The target was a YchJ-like middle NTF2-like domain-containing protein from Alteromonas.

Target sequence: MLCFCCSNKPYSECCEPKHTGATIAESAQALMRSRFSAYCLSNWAYILKTYAKKQRASLSEQALEESASGTKWLALSVFPPSAKAQQSSVTTEQVEFKAYYAVNHKPYLMHETSDFVMEDNEWRYTTGIMHSDSGLLKTGRNDPCFCGSGKKFKQCCLKRI

Starting nanobody, numbered sequentially along the chain: QVQLQESGGGLVQPGGSLRLSCAASGRDFSRYLMSWFRQAPGKEREFVATALRSEGKAFYADSVQGRFTVSRDNAKNTVYLQMNSLKPEDTAVYYCAIHELLLGISEYDYWGQGTQVTVSS

Computed backbone of the complex, before any changes:
């Protein structure tokens, strides 16, 4: 099956090795993709262990599961570094992405620039800043689907909502 | 406009008890996580407890497990923290926080102004 992170690679060749522990994420972007796939699979142990230590202290698998309850993850688009991004360093990196999801049969956009830090030689997620275009999507039935499939919304993600 | 108001803080002797309340207004928070944090002088703010959306479910920091109980009343948009067997190290300003935790966001959206708890003999 294709990977949930929308990389267009098989899951077994993309995020699965990170989830099983066979490999570690090679970059903040790879970690972001692997975390999105983990949300799709309800792999809360992976989500929790990939948070930085400070943020992990206030989280649990149960809290993550409850927060995600009723959410269907539709698509992910990960951007190259933006012109507004500050200079990356060896131990810090930002990733800008758009995540598309559904709640109560309505589609939403989460547009975030996320901060990642290097801890114990592994990338970890800390927090992010939500962009102002986030929120309820008003995609028309005949509009191109936001997932990038090339299909109309009514023939693609609308069916999954 | 969202507002959070903590109350119930005060001075108590070691071994004593206090109950904190946080009243939220401005919207229905029944689907949100409602949490308590604390900050002692010169220290970073630290997690204490979360009342989960599921009735009766909660998550606690190790340092307070078994001594503190968090609960919520969704009809009143209020979260409570019952603090028992209080110790001097529990002395801090206690903050209420509310968050809809989703992918990529771990920061709490709304914070109260805090209430002081002092545990001393």

All structures and binding effects here are a model's estimates, and none was measured.

According to the prediction, the I105M variant bound about as well as the starting design, which remained the incumbent. In CDR3, Ile105 had lain against target Met110 and Met130, its backbone hydrogen-bonded to target Tyr125. Methionine lost Met110 but kept the others, suggesting some latitude for a hydrophobic replacement.

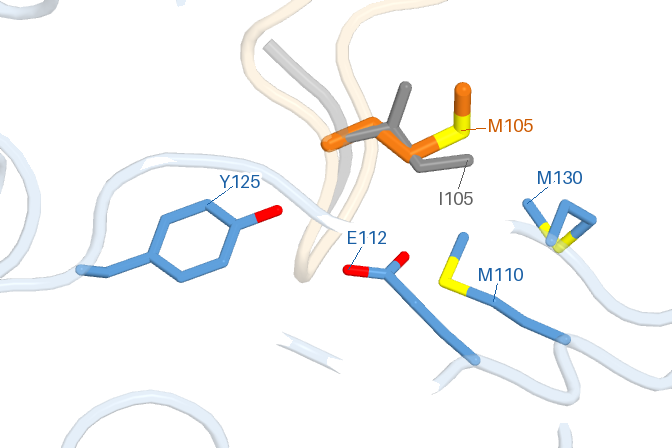
I105M beside target Met110, Glu112, Tyr125 and Met130, with the old side chain gray, the new one orange and target residues blue. Each close-up shows one of several predicted models, with close polar atoms joined by dashes; the description keeps to bonds found in a majority of the models.

Introducing L102F+L103M+G104Q into CDR3 gave tighter predicted binding, and this variant became the incumbent. Position 102 moved from target Met110 to the rings of Trp73 and Tyr101, while Met103 lay against all three. Gly104 had offered only a backbone hydrogen bond to target Tyr125. Glutamine kept it, added backbone bonds to target Tyr39 and Tyr51, and hydrogen-bonded to target Arg35, Glu112 and Ser114. An amide, both donor and acceptor, plausibly suited this mixture of charges, although no edit was tested alone.

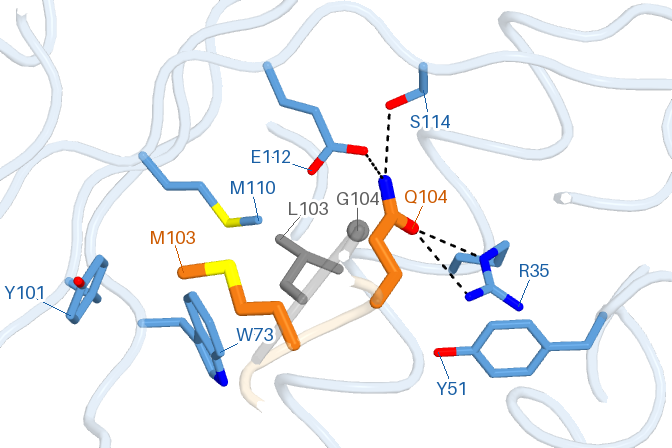
L103M and G104Q among target Arg35, Tyr51, Trp73, Tyr101, Met110, Glu112 and Ser114.

Predicted affinity after S106L improved, and the edit was carried forward. Ser106 in CDR3 had only grazed target Tyr51, Gln55 and Thr126, whereas leucine reached target Leu59. The gain probably came from burying nonpolar surface where a small polar residue had contributed little.

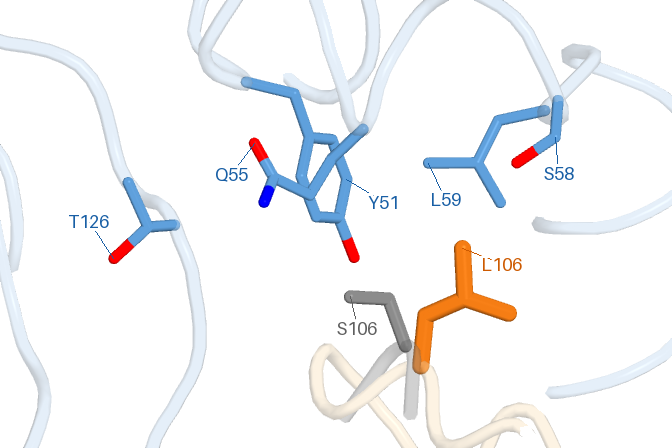
S106L near target Tyr51, Gln55, Ser58, Leu59 and Thr126.

For R53V+K57I+F59L+Y108W, the modelled result was far weaker binding than the incumbent's. In CDR2, Val53 kept a backbone hydrogen bond to target Glu66 but could not reproduce arginine's salt bridge. Position 57 stayed peripheral, and binder Leu59 met the same target residues as phenylalanine had. In CDR3, Trp108 lost tyrosine's hydrogen bond to target Ser58. The missing polar contacts offered a plausible, unseparated explanation.

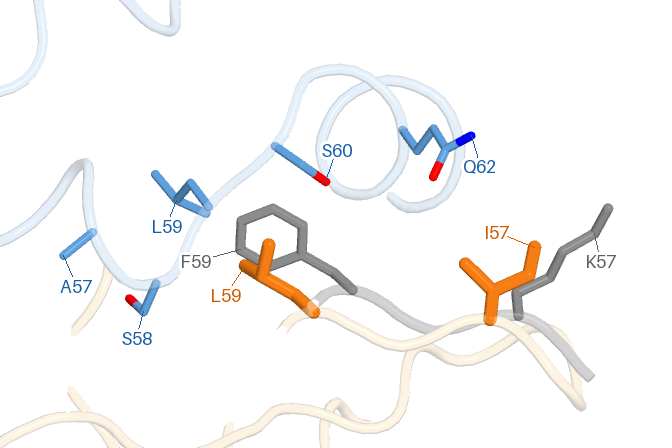
F59L and K57I beside target Ala57, Ser58, Leu59, Ser60 and Gln62.

The E100H+F102I+M103L+Q104G variant was predicted to bind far worse than the incumbent. Binder position 100 had no lasting contact either way. Phe102, by then resting on target Met130, gave way to an isoleucine against target Tyr101 and Met110, while Leu103 retained target Trp73 and Met110. Glycine at 104 preserved backbone bonding but gave up the hydrogen bonds to target Arg35 and Glu112, making the missing amide a likely contributor.

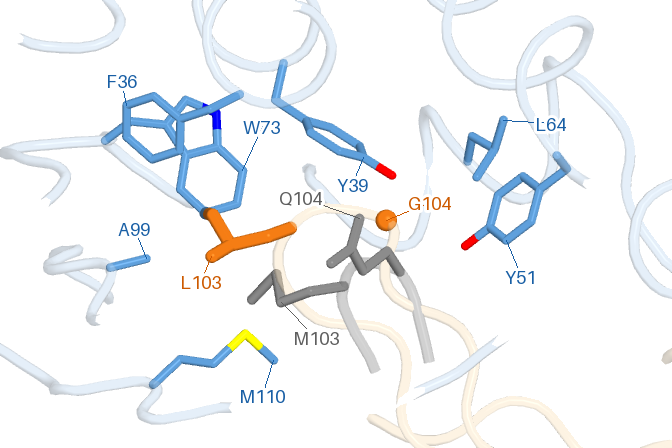
M103L and Q104G among target Phe36, Tyr39, Tyr51, Leu64, Trp73, Ala99 and Met110.

Introducing A58D+L101P+Y108L loosened predicted binding greatly. Leu101 in CDR3 had nestled against target Leu59, Ala63, Leu64 and Ser67, with a backbone hydrogen bond to the serine. Proline, which is shorter and lacks a backbone NH, only brushed Ser67. Binder Leu108 lost the bond to target Ser58, and Asp58 in CDR2 engaged nothing consistently. The nanobody shifted on the target, perhaps because both CDR3 supports had gone.

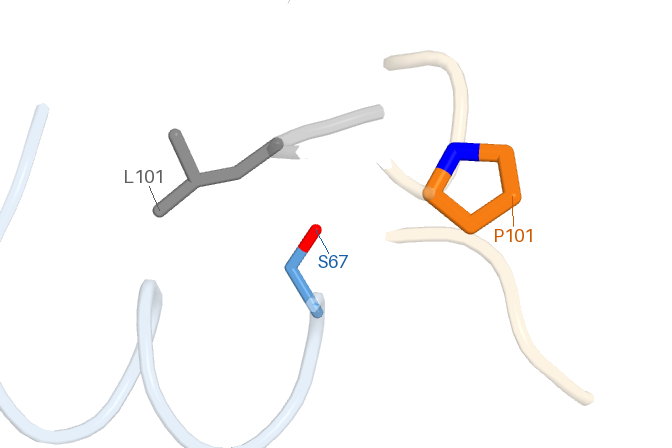
L101P beside target Ser67, with the old binder laid onto the new pose.

Computed affinity after Y32H+L33P+F59Y+M103L rose greatly, making this variant the incumbent. In CDR2, Tyr59 kept phenylalanine's packing against target Ser58, Leu59 and Ser60, reached target Ala63, and added a hydrogen bond to the Ser58 backbone. Binder Leu103 held the same hydrophobic partners as methionine. The CDR1 edits made little or no contact, so any contribution was presumably indirect. The new hydroxyl was an attractive explanation, though it was not isolated. Binder Arg53 lost its salt bridge to target Glu66, which suggested that this bridge was dispensable.

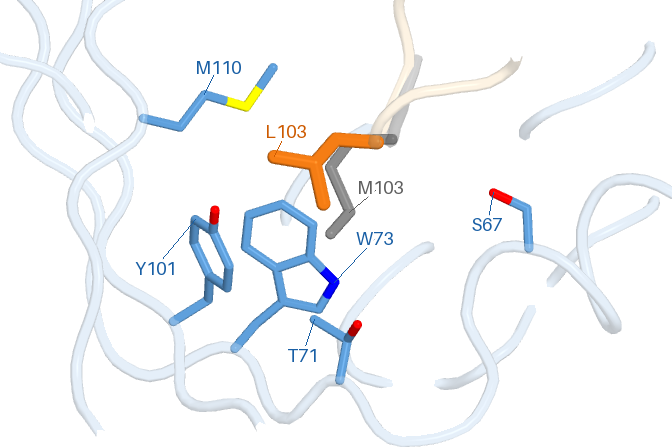
M103L among target Ser67, Thr71, Trp73, Tyr101 and Met110.

The outcome for P33G+L52D+L101F was a steep fall in predicted binding, with no reliable placement of the nanobody. Pro33 had scarcely met the target, but Leu52 in CDR2 had lain against target Gln62, Ala63 and Glu66, and binder Leu101 against target Leu64 and Ser67. Aspartate may have been repelled by Glu66, phenylalanine may have crowded the helix, and glycine may have loosened CDR1.

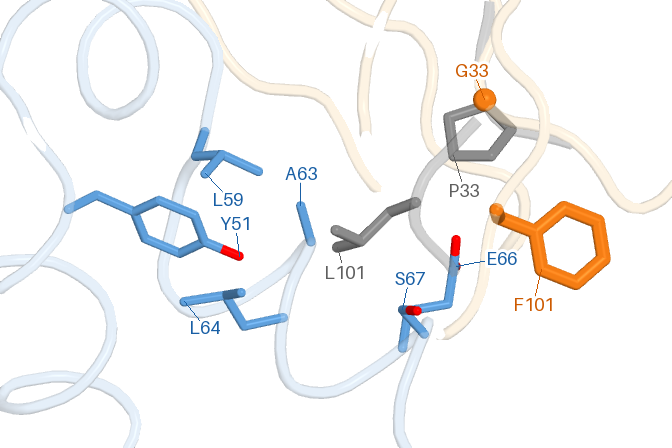
L101F and P33G near target Tyr51, Leu59, Ala63, Leu64, Glu66 and Ser67, with the variant laid onto the earlier design's pose.

According to the prediction, the S54N variant bound much like the incumbent, and it was not retained. Serine and asparagine in CDR2 both hydrogen-bonded to target Glu66 through backbone and side chain, so either small donor appeared adequate.

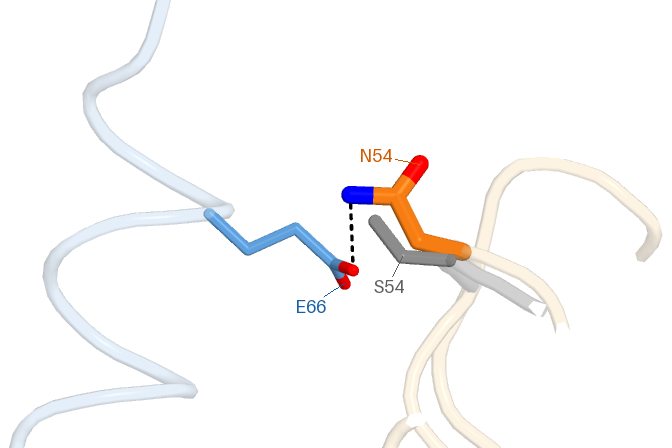
S54N beside target Glu66.

Introducing S54N+Y59L+Q104H+Y108W produced far looser predicted binding and no dependable docking arrangement. Asn54 had been tolerated alone, which pointed to the other edits. These removed both binder tyrosines that hydrogen-bonded to target Ser58, together with the amide linking target Arg35 and Glu112. Histidine can also donate and accept, but its rigid ring may have lacked the required geometry.

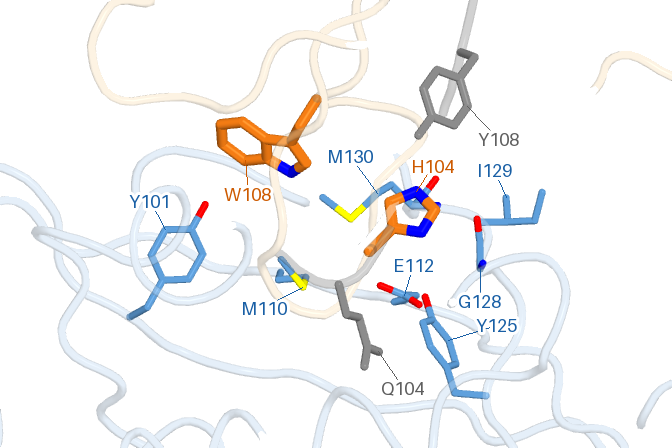
Q104H and Y108W with target Tyr101, Met110, Glu112, Tyr125, Gly128, Ile129 and Met130.

Predicted affinity after Q104R was greatly reduced. Arginine formed a salt bridge with target Glu112 and reached target Gly128 and Met130, but abandoned glutamine's contacts with target Arg35, Tyr39, Tyr51 and Tyr125. The nanobody moved, and its framework lost contacts with target Ala57 and Ser58. This single edit suggested that the site needed a neutral amide's fit, and that a longer cation was unwelcome near Arg35 despite the new ion pair.

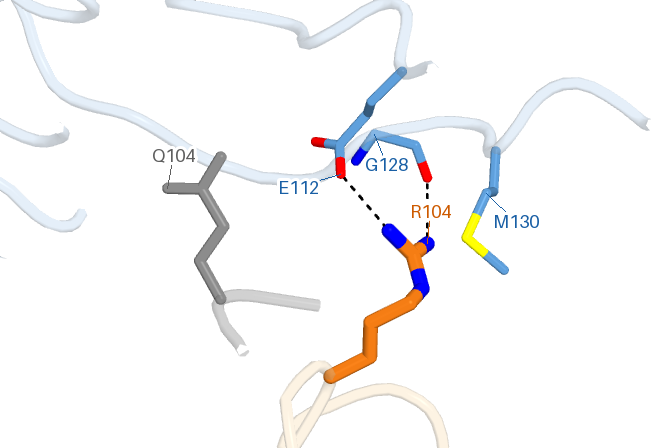
Q104R with target Glu112, Gly128 and Met130, with the old binder laid onto the new pose.

For A58D, modelled binding held steady and the incumbent stayed. Both residues at this CDR2 position only skimmed target Gln62. That tolerance suggested that the earlier loss with A58D+L101P+Y108L owed more to its CDR3 edits.

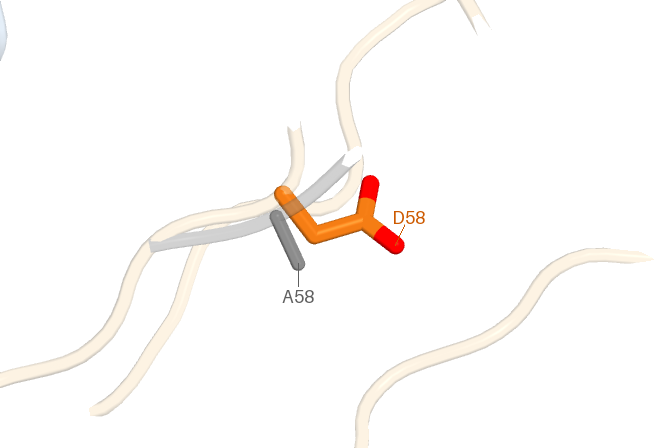
A58D, with no target residue close enough to be drawn.

The P33K+Y59K+I105K variant was predicted to bind far worse than the incumbent and could not be placed with confidence. Binder Pro33 had been marginal, but Tyr59 had covered target Ser58 to Ser60, and Ile105 had contacted target Met110, Glu112, Gly128 and Met130. Lysines at these packed positions probably brought charges that were costly to bury.

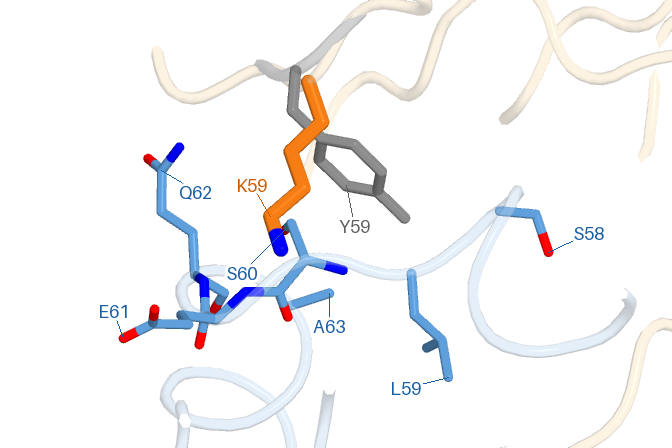
Y59K beside target Ser58, Leu59, Ser60, Glu61, Gln62 and Ala63, with the variant laid onto the earlier design's pose.

Introducing L52H+S54N+Q104H+I105Y also weakened predicted binding sharply, leaving the arrangement of the complex uncertain. Beyond the tolerated Asn54, rings replaced binder Leu52 at the target's Glu66 helix, Gln104 between target Arg35 and Glu112, and Ile105 between the target methionines. Poor shape matching was plausible, but the loss could not be assigned to one position.

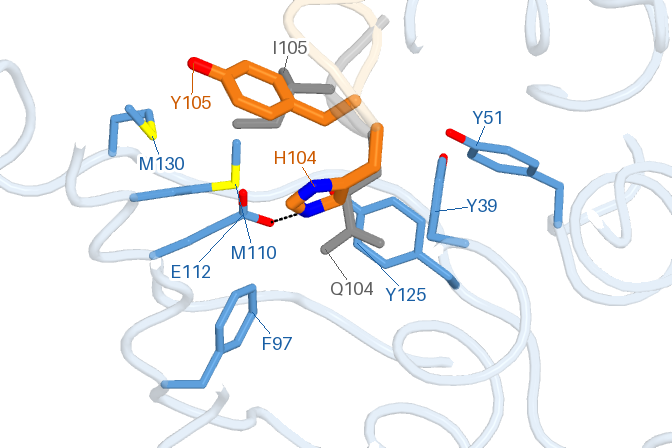
Q104H and I105Y among target Tyr39, Tyr51, Phe97, Met110, Glu112, Tyr125 and Met130.

Computed affinity after F102L+L103I+Y108D fell far below the incumbent's. Binder Ile103 kept leucine's partners, target Trp73, Tyr101 and Met110. Leu102, however, lost phenylalanine's contact with target Met130 and only grazed Met110, while Asp108 lost tyrosine's packing and hydrogen bonds at target Ser58. Removal of these aromatic side chains was the likelier cause.

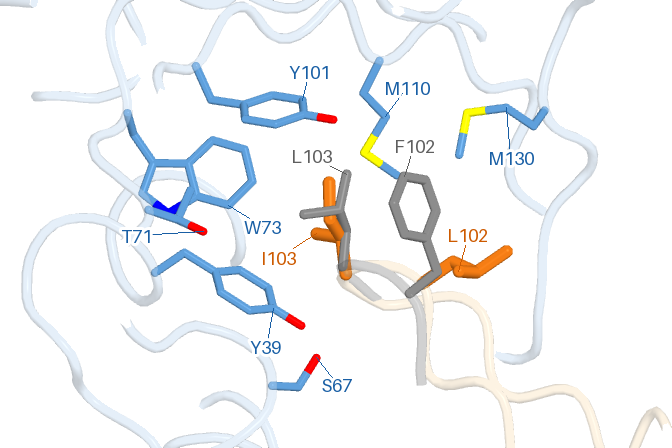
L103I and F102L among target Tyr39, Ser67, Thr71, Trp73, Tyr101, Met110 and Met130.

The best design overall carried Y32H+L33P+F59Y+L102F+G104Q+S106L, with position 103 back at its original leucine. It had a confidently modelled interface and was predicted to bind far better than the starting nanobody.

Final sequence: QVQLQESGGGLVQPGGSLRLSCAASGRDFSRHPMSWFRQAPGKEREFVATALRSEGKAYYADSVQGRFTVSRDNAKNTVYLQMNSLKPEDTAVYYCAIHELFLQILEYDYWGQGTQVTVSS

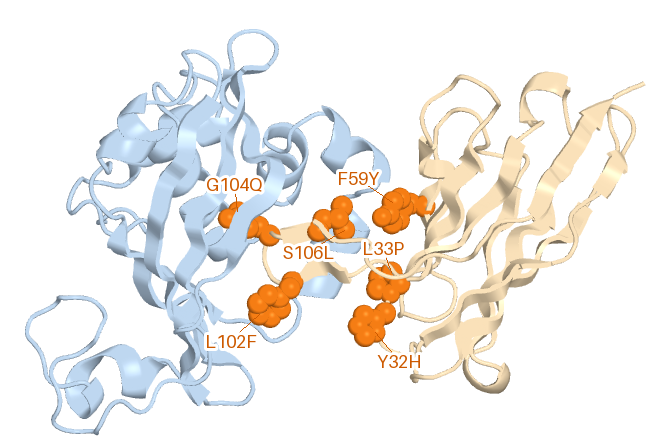
The whole final complex, with the target pale blue, the binder pale orange and side chains that differ from the start as orange spheres.

Against this target, the predictions favored a neutral amide at binder position 104, reaching target Arg35 and Glu112, with hydrophobic residues around it. These were leucine at 101 against the target's Leu64 helix, phenylalanine at 102 and isoleucine at 105 against target Met130, leucine or methionine at 103 against target Trp73, Tyr101 and Met110, and leucine at 106 against target Leu59. They also favored tyrosines at binder positions 59 and 108 to hydrogen-bond with target Ser58, and leucine at 52 with serine or asparagine at 54 beside target Glu66. Binder position 58 tolerated an acid.

The clearest change to avoid was arginine at 104. On the less direct evidence of combined edits, the predictions also disfavored glycine or histidine there, loss of Tyr108, proline or phenylalanine at 101, and charged or bulkier residues at the packed positions 52 and 105.